# Fitting a nanobody to ribonuclease T1

How can a binder cover a surface where greasy groups lie beside charged ones? This site on ribonuclease T1 combines a helical stretch bearing aspartates and a leucine with loops containing prolines, aromatic rings and a glutamate. Burying nonpolar surface generally pays, whereas taking water away from a charged group costs energy unless a partner replaces it.

Target sequence: MRISPLISRIGGSAALIAALFVGGATAPAHADVGSICHTDLPSQAHDTLDLIEAGGPFPYPQDGSTFHNREGLLPPQDTGYYKEYTVETPGSPDRGARRIVTGDSHQEDYYTADHYASFDLVDYGC

Starting nanobody: QVQLVETGGGLVQPGGSLRLSCTASGFLFDISLMTWYRQAPGKQRELVAVIINRTGITNYTDSVRGRFTISRDNTKNMVYLQMNSLKPEDTAVYYCNVSSSDSWGQGTQVTVSS

This is the structural model for those sequences.
Amino acid sequence: MRISPLISRIGGSAALIAALFVGGATAPAHADVGSICHTDLPSQAHDTLDLIEAGGPFPYPQDGSTFHNREGLLPPQDTGYYKEYTVETPGSPDRGARRIVTGDSHQEDYYTADHYASFDLVDYGC
Amino acid sequence: QVQLVETGGGLVQPGGSLRLSCTASGFLFDISLMTWYRQAPGKQRELVAVIINRTGITNYTDSVRGRFTISRDNTKNMVYLQMNSLKPEDTAVYYCNVSSSDSWGQGTQVTVSS
Repeated sequence: MRISPLISRIGGSAALIAALFVGGATAPAHADVGSICHTDLPSQAHDTLDLIEAGGPFPYPQDGSTFHNREGLLPPQDTGYYKEYTVETPGSPDRGARRIVTGDSHQEDYYTADHYASFDLVDYGC
Repeated sequence: QVQLVETGGGLVQPGGSLRLSCTASGFLFDISLMTWYRQAPGKQRELVAVIINRTGITNYTDSVRGRFTISRDNTKNMVYLQMNSLKPEDTAVYYCNVSSSDSWGQGTQVTVSS
């Protein structure tokens, strides 16, 4: 955000991200996030969401660790805002590529099936 | 339809042991993540143990780690909770669960009392 002095993006707010003196650092991070109805999530993602709501325990030691959002696909936030959790992939010999990434807001959950290469925001309204 | 039936609860003295069983049907058991929860009077239901049935990976909440063991038998579609070194604070109704279930079973009462 910063200079991003300028930042004018969405809705009624006029200034959000400045862009392109450096290339893309200020692009709208939300533009790359898709959407998935809560009811369309695989059952293994529901397992993970239930464990998150319960506060653990989680099956993998990596579960609950900070997701750093290095590629900027999610909205920019301070370190520690995003946490990552494994979603089981049936038949996989390892943790697989499915994850839930949580944000710090109510019902802010992102699903990825491709190891953080793309995300869908979970829509709890459907 | 998912059905979960818990058995094996009872009254036991501190330091004693019980083995709970969960009979499961109506879902693909072998690929499920299954859990044991407990609910003491006046408290919220809390998760105590988790197992991934396919791989046997398990974890526990700190208050039961080292005393409780979750396990499964994929040939019988059963999950177990072996409870050793029981304490009065383990007194609760115990439930097994799978996330695709919208409902809970009846649970099985565990009472640890002298």

Every structure and outcome here comes from computation, not from measurement. Residues are numbered sequentially along each chain, without an antibody numbering scheme. Each step mutates the current lead, meaning the best nanobody so far, and is judged against it.

## Step 1: p.Ile52Asn

Does p.Ile52Asn give the nanobody better predicted affinity than the starting design has?

No, far poorer predicted affinity. In the binder's CDR2, Ile52 rests against target Pro59, Tyr60 and Glu88. With asparagine, the complex cannot be modelled reliably. A polar amide is probably a poor substitute for hydrocarbon beside those rings. The starting design remains the current lead.

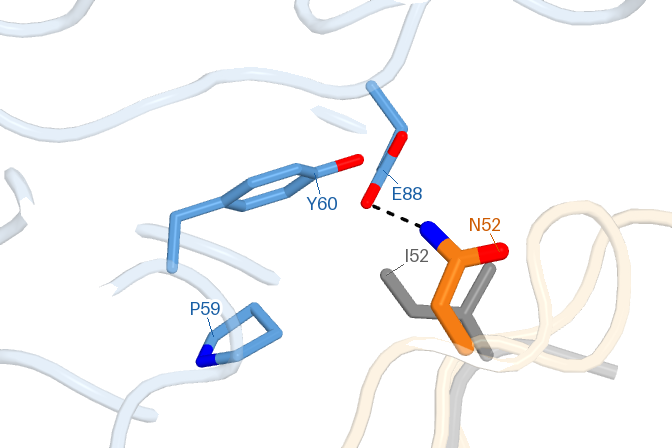
Position 52 in p.Ile52Asn, with the old side chain gray, the new one orange, and target Pro59, Tyr60 and Glu88 blue. Dashes in these pictures mark polar contacts in a single prediction; some don't hold up in repeat predictions, and the text doesn't count them.

## Step 2: p.Arg54His

Is p.Arg54His likely to strengthen, weaken or preserve binding?

It strengthens binding, by this estimate. Binder Arg54, in CDR2, hydrogen-bonds to the backbone of target Ser92; histidine instead lies against target Gly91. Elsewhere, binder Ser99 gains a hydrogen bond to the target's Ser43 backbone, while binder Val50 loses touch with target Pro57. A compact ring may settle against this loop more easily than a long, flexible chain. This variant becomes the current lead.

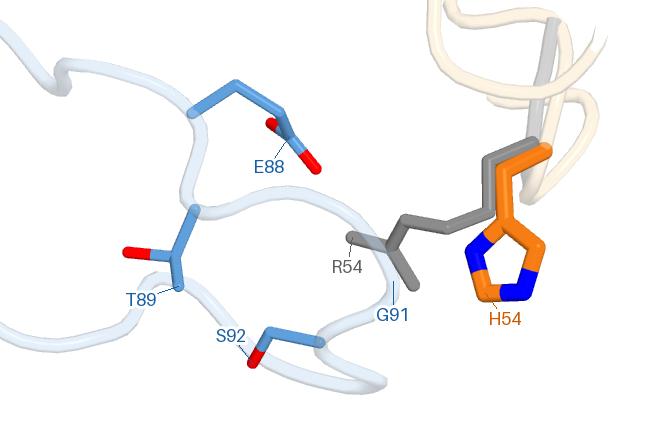
The p.Arg54His mutation beside target Glu88, Thr89, Gly91 and Ser92.

## Step 3: p.Val50Ser

Should p.Val50Ser be avoided?

Yes, predicted binding drops sharply. Binder Val50, in CDR2, touches target Leu51, and the serine variant finds no dependable placement. A small hydroxyl-bearing side chain presumably cannot replace valine's methyl groups against a leucine. Valine stays.

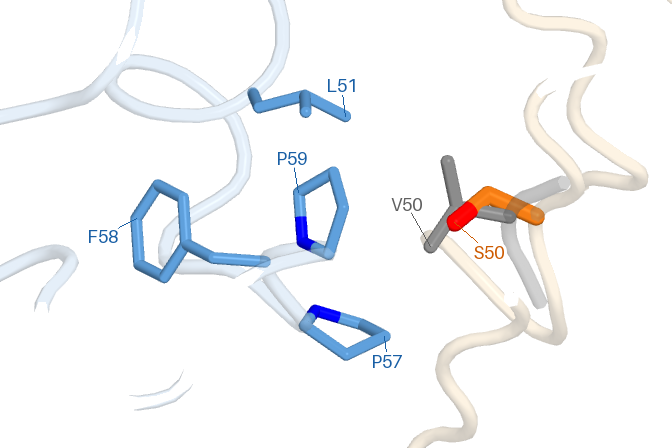
The p.Val50Ser variant laid onto the earlier pose, near target Leu51, Pro57, Phe58 and Pro59.

## Step 4: p.Ile52Val

Does p.Ile52Val leave predicted binding unchanged?

No, predicted binding goes up. One carbon shorter, valine keeps the contacts with target Pro59 and Glu88 but no longer reaches Tyr60. Binder Asn59 also comes to rest against target Phe58. The trim may let CDR2 sit more comfortably while remaining nonpolar. The current lead now carries Val52 and His54.

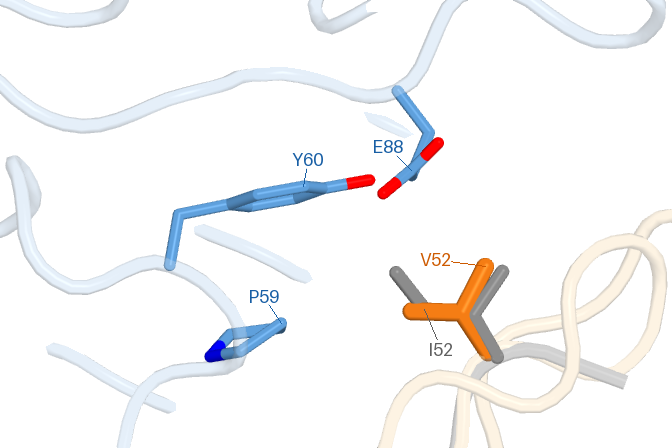
The p.Ile52Val mutation beside target Pro59, Tyr60 and Glu88.

## Step 5: p.His54Phe and p.Ile57Leu

True or false: p.His54Phe with p.Ile57Leu is predicted to favor binding?

False; the pair is predicted to disfavor it. In CDR2, Phe54 extends histidine's contact with target Gly91 to Ser92, and Leu57 meets target Pro59 and Tyr60 just as isoleucine does. However, binder Leu33 loses contact with target Asp47. The altered shapes may disturb the wider fit, but neither mutation can be blamed individually. Both are dropped.

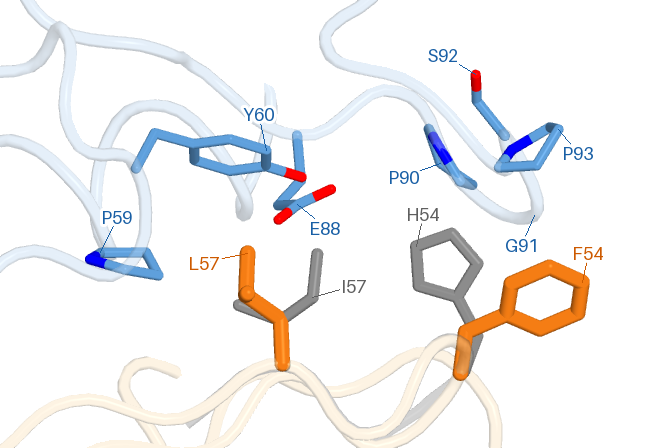
The p.His54Phe and p.Ile57Leu mutations near target Pro59, Tyr60, Gly91 and Ser92.

## Step 6: p.Ser99Glu

Is predicted binding up, down or flat after p.Ser99Glu?

Down, by a wide margin. Binder Ser99, in CDR3, nestles against target His46 and Asp47 and hydrogen-bonds to the latter. Glutamate leaves the binding arrangement uncertain, plausibly because it replaces a hydrogen-bond donor with a negative charge facing an acidic helix. Serine is retained.

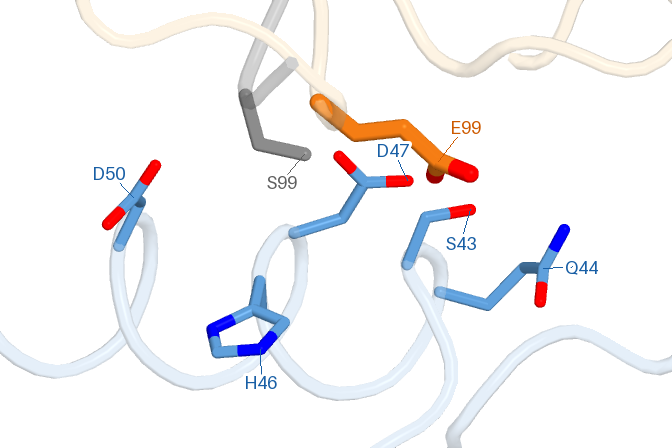
The p.Ser99Glu variant laid onto the earlier pose, near target His46, Asp47 and Asp50.

## Step 7: p.Val52Asp

Does p.Val52Asp improve on the current lead's predicted affinity?

No, the predicted affinity is much poorer. Valine contacts target Pro59 and Glu88, whereas the aspartate variant yields no trustworthy complex. A carboxylate here would probably lose water against the proline and be repelled by the glutamate. Val52 remains.

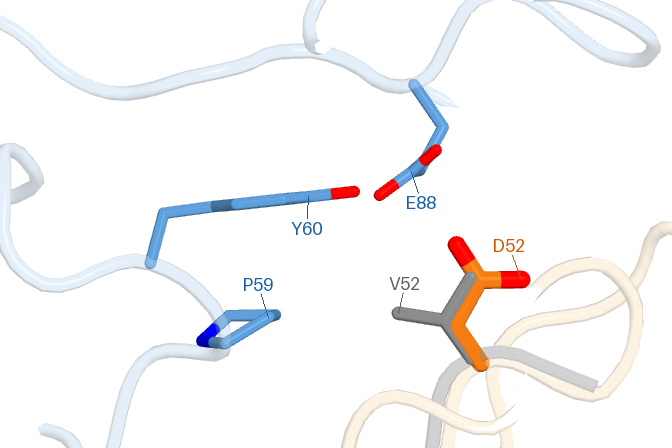
The p.Val52Asp variant laid onto the earlier pose, near target Pro59, Tyr60 and Glu88.

## Step 8: p.Thr35Leu

What is the best estimate for p.Thr35Leu: stronger, weaker or similar binding?

Much weaker, by this estimate. Binder Thr35, in CDR1, only grazes target Leu51. Although one leucine should suit another chemically, the variant cannot be placed with confidence. There may be no room for the larger side chain. Threonine stays.

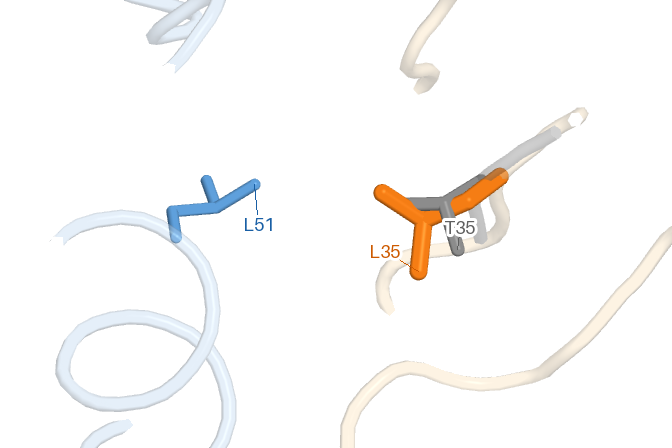
The p.Thr35Leu mutation beside target Leu51.

## Step 9: p.Leu33Ile

Is p.Leu33Ile a mutation to avoid in the current lead?

Yes, predicted binding falls steeply. Binder Leu33, in CDR1, lies against target Asp47 and Leu51. Isoleucine keeps these contacts, reaches target Glu88 and forms a backbone hydrogen bond to Asp47. These apparent gains do not explain the result. The current lead is unchanged.

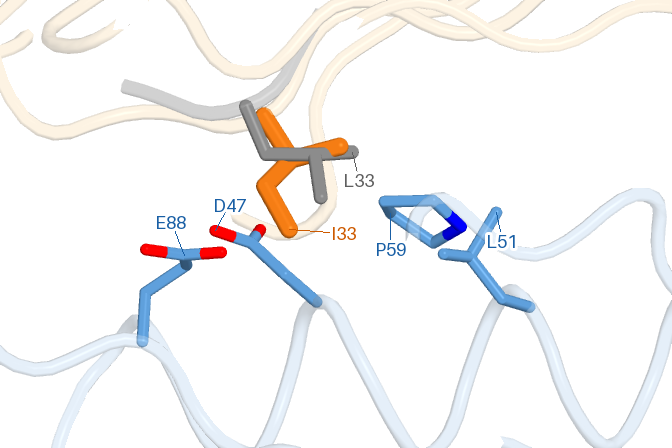
The p.Leu33Ile mutation among target Asp47, Leu51, Pro59 and Glu88.

## Step 10: p.Leu33Ile and p.Val50Ala

Do p.Leu33Ile and p.Val50Ala together leave predicted binding unchanged?

No, predicted binding goes far down. In the current lead, Leu33 touches target Asp47 and Leu51, while Val50 touches target Leu51 and Pro57. The double mutant has no reliable docking arrangement. Alanine may leave the target's leucine poorly covered, but p.Leu33Ile is already harmful alone, so alanine's share is unclear. Neither is kept.

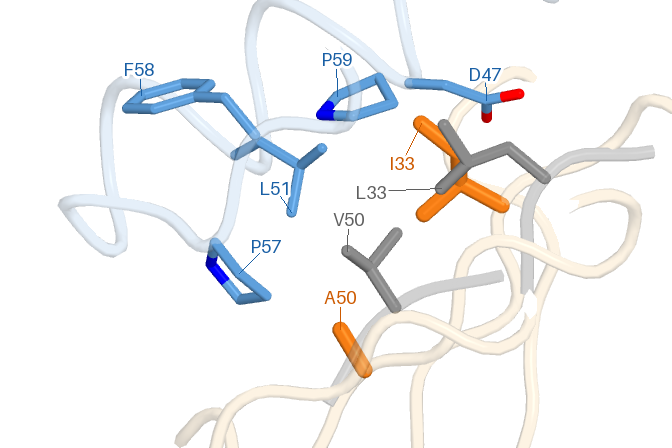
The p.Leu33Ile and p.Val50Ala mutations near target Asp47, Leu51 and Pro57.

## Step 11: p.Ile31Ala and p.Leu33Ile

True or false: p.Ile31Ala with p.Leu33Ile is predicted to favor binding?

True, the pair improves predicted binding. In CDR1, Ala31 keeps isoleucine's contact with target Pro90 and adds a backbone hydrogen bond to target Gln44. Ile33 makes the same contacts as in step 9. Binder Tyr37 now reaches target Ala54, and binder Ser99 gains a hydrogen bond to the target's Asp47 backbone.

Since p.Leu33Ile alone is harmful, the smaller residue at 31 appears to make the difference, perhaps by giving the loop room to accommodate Ile33. Both mutations enter the current lead.

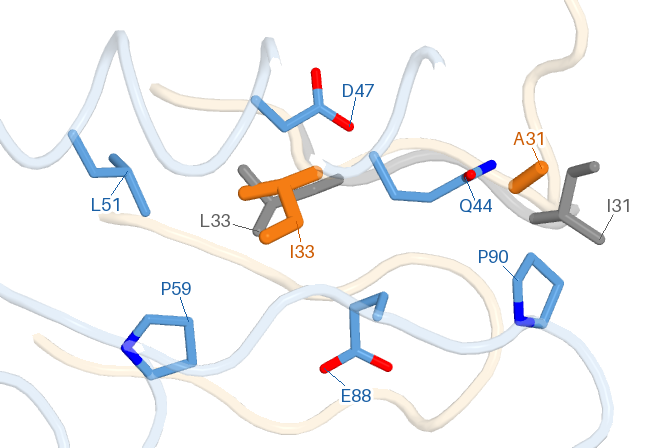
The p.Ile31Ala and p.Leu33Ile mutations near target Gln44, Asp47, Leu51, Glu88 and Pro90.

## Step 12: p.Ile33Leu

Does predicted binding go up, go down or stay flat after p.Ile33Leu?

Far down. The nanobody shifts, and the restored leucine touches target Leu51 and Pro59, giving up Asp47 and Glu88. Binder Ala31 parts from target Gln44 and Pro90, and binder Tyr37 from target Ala54. Ala31 and Ile33 therefore seem to work as a pair, and both stay.

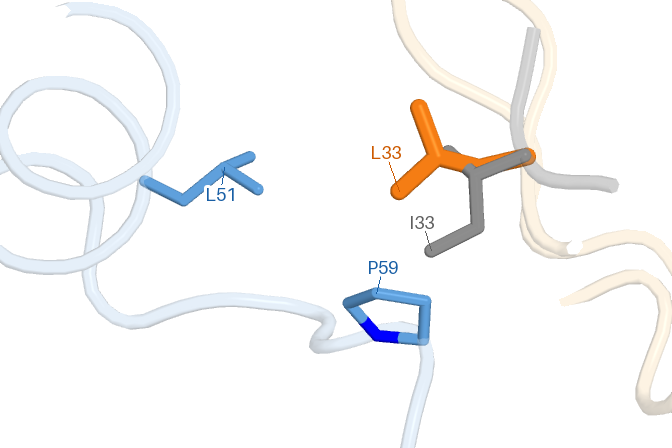
The p.Ile33Leu mutation near target Leu51 and Pro59, with the old binder laid onto the new pose.

## Step 13: p.Ser99Glu

With Ala31 and Ile33 present, does p.Ser99Glu give better predicted affinity?

No, far poorer predicted affinity. Glutamate touches target Asp47, Asp50 and Leu51, but forfeits serine's hydrogen bonds to Asp47 and puts its negative charge close to Asp50. Binder framework residues Tyr37 and Leu47 both leave target Ala54, and Leu47 also leaves target Gly56. This supports the repulsion suspected in step 6. Ser99 stays.

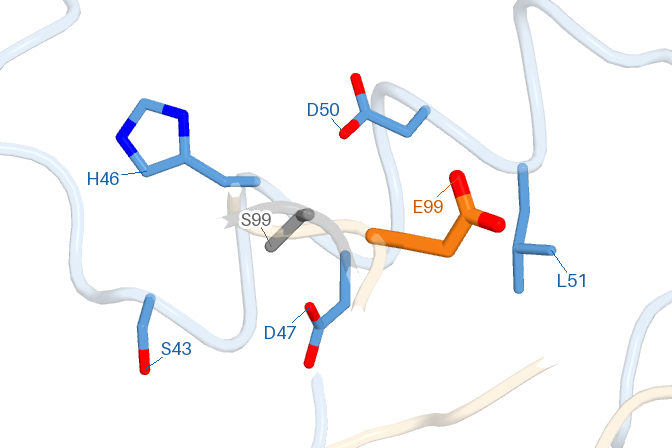
The p.Ser99Glu mutation beside target His46, Asp47, Asp50 and Leu51.

## Step 14: p.Val52Ile

Is p.Val52Ile expected to strengthen, weaken or preserve binding?

It weakens binding greatly, by this estimate. Isoleucine regains target Tyr60 while keeping Pro59 and Glu88, so lost contacts cannot explain the drop. As in step 4, the shorter valine fares better, which suggests a tight space. The current lead keeps it.

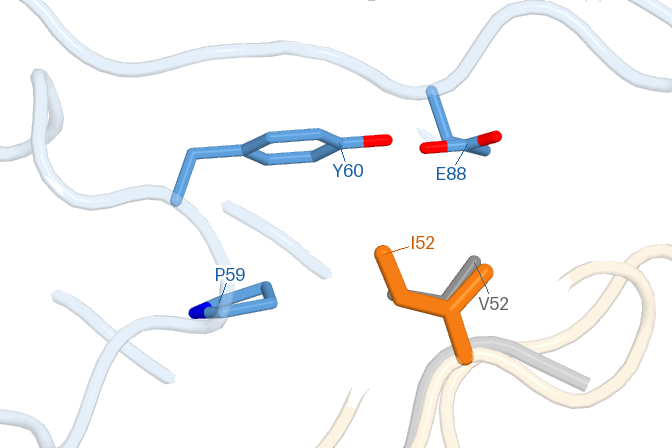
The p.Val52Ile mutation beside target Pro59, Tyr60 and Glu88.

## Step 15: p.Val52Asp

Should p.Val52Asp be avoided in the present background?

Yes, predicted binding drops heavily. Valine's contacts with target Pro59 and Glu88 give way to a complex too uncertain to interpret. The changes in CDR1 do not rescue aspartate, consistent with a local chemical mismatch. The mutation is discarded.

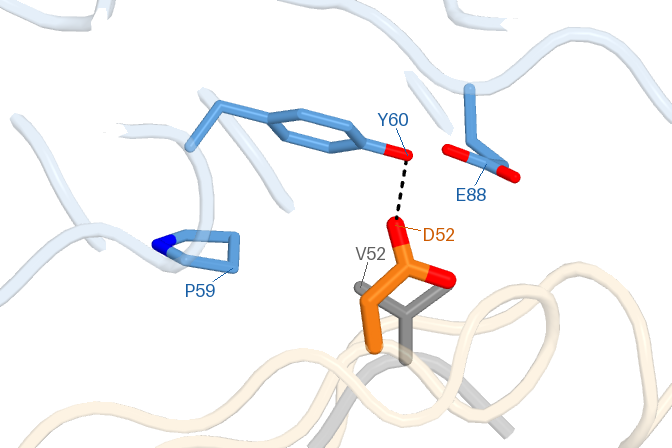
The p.Val52Asp mutation near target Pro59, Tyr60 and Glu88.

## Step 16: p.Ala31Gly

Does p.Ala31Gly leave predicted binding where it is?

No, predicted binding goes down. Glycine preserves the backbone hydrogen bond to target Gln44 but loses the contact with Pro90. Binder His54, which by now also leans on that proline, loses it too, and binder Tyr37 leaves target Ala54. Alanine's methyl group probably supplies useful packing and restrains the loop, so it stays.

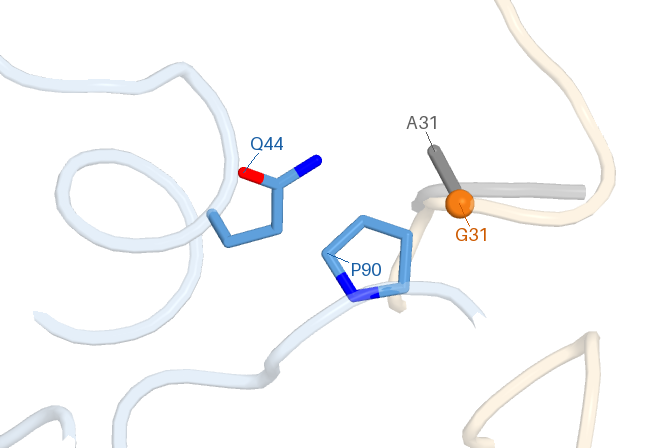
The p.Ala31Gly mutation beside target Gln44 and Pro90.

## Step 17: p.Ser99Thr

True or false: p.Ser99Thr is predicted to favor binding?

False; it is predicted to disfavor binding strongly. Threonine still hydrogen-bonds to target Asp47 but loses serine's bond to that residue's backbone and its contacts with His46 and Asp50. Binder Ser100 gains a backbone hydrogen bond to Asp47, yet binder Ala31 and Ile33 lose theirs to target Gln44 and Asp47. The added methyl may crowd the helix and displace CDR1. Serine remains.

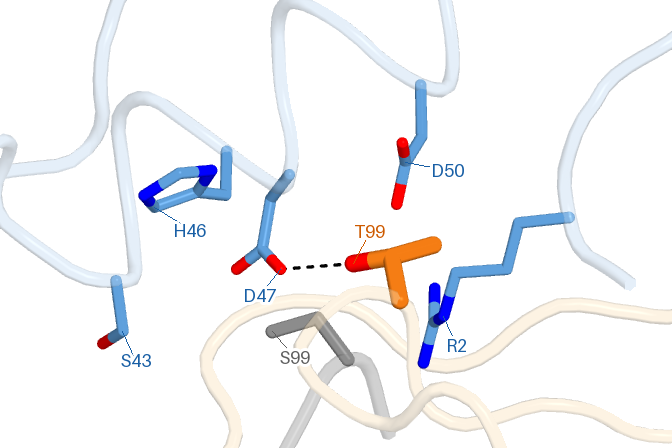
The p.Ser99Thr mutation near target Ser43, His46, Asp47 and Asp50.

## Step 18: p.Ser32Thr

Up, down or flat: where does predicted binding go after p.Ser32Thr?

Down, and substantially. Binder Ser32, in CDR1, just brushes target Asp47, whereas threonine presses against target Gln44 and Glu88. Binder Val50 and His54 pick up target Pro59 and Gly91, respectively. However, binder Ala31 and Ile33 lose their backbone hydrogen bonds to the target, and Ala31 leaves Pro90. The extra bulk seems to unseat both neighbors. Ser32 is kept.

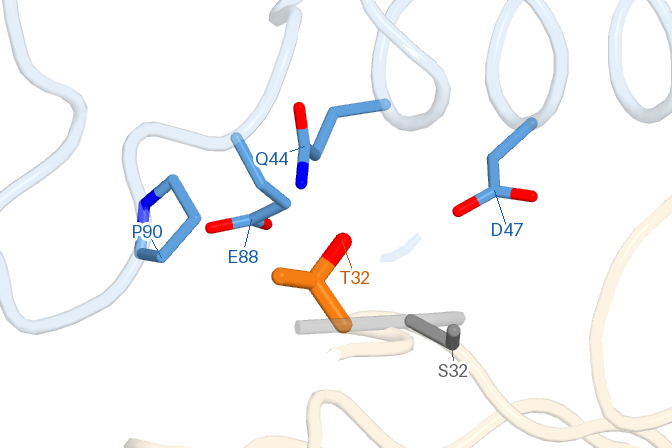
The p.Ser32Thr mutation among target Gln44, Asp47, Glu88 and Pro90.

## Step 19: p.Val52Ile and p.His54Arg

Do p.Val52Ile and p.His54Arg together give better predicted affinity than the current lead has?

No, much poorer predicted affinity. Ile52 again reaches target Tyr60. Arg54 trades histidine's contact with target Pro90 for a salt bridge to Glu88 and a hydrogen bond to the Ser92 backbone, while binder Leu47 loses target Gly56. Because p.Val52Ile is very harmful alone, arginine's contribution is uncertain, but its salt bridge does not rescue the pair. Neither is adopted.

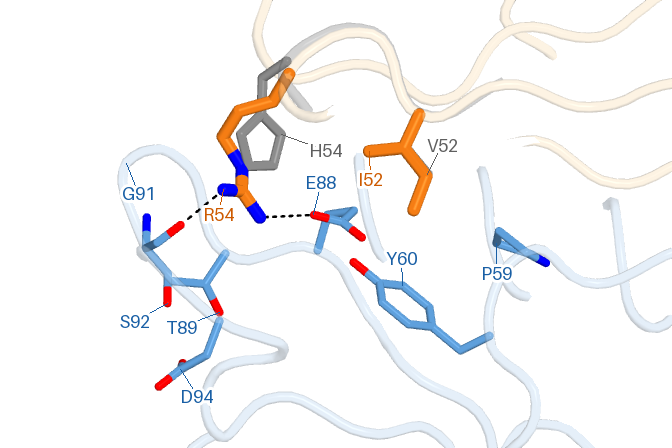
The p.Val52Ile and p.His54Arg mutations near target Pro59, Tyr60, Glu88 and Ser92.

## The resulting nanobody

The best design overall comes from step 11 and carries p.Ile31Ala, p.Leu33Ile, p.Ile52Val and p.Arg54His. Its interface is modelled with confidence, and it is predicted to bind far better than the starting nanobody.

Final sequence: QVQLVETGGGLVQPGGSLRLSCTASGFLFDASIMTWYRQAPGKQRELVAVIVNHTGITNYTDSVRGRFTISRDNTKNMVYLQMNSLKPEDTAVYYCNVSSSDSWGQGTQVTVSS

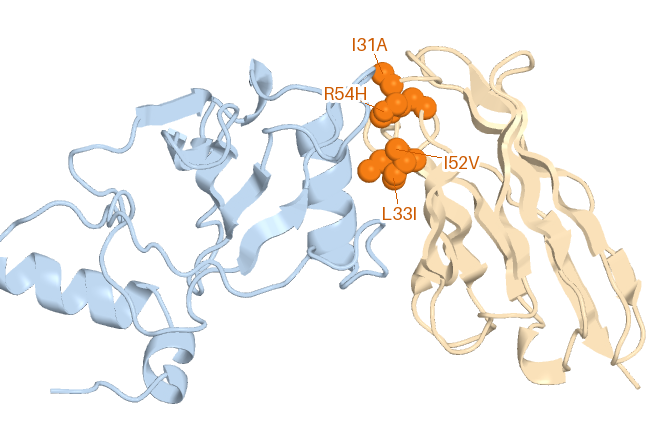
The whole final complex, with the target pale blue, the binder pale orange and the side chains that differ from the start as orange spheres.

## What this target wants from a binder

Along the target's helix, the predictions favor small side chains and well-placed hydrogen bonds. Binder Ala31 and Ile33 belong together, offering their backbones to target Gln44 and Asp47 while their side chains cover Pro90 and Leu51. Binder Ser99 supplies a compact hydroxyl beside target Asp47.

Across target Leu51 and the adjoining loops, they favor closely fitted, mostly nonpolar groups: valine at binder positions 50 and 52, with histidine at 54 against target Pro90. Binder Tyr37, Leu47, Ile57 and Asn59 complete the interface from target Ala54 to Tyr60, though none is tested alone.

The predictions argue against acidic residues at binder positions 52 and 99, polar replacements at 50 and 52, glycine at 31, and added bulk at 32, 35, 52 or 99. An extra contact is not enough to recommend a mutation: at this site, even one added methyl group can greatly weaken predicted binding.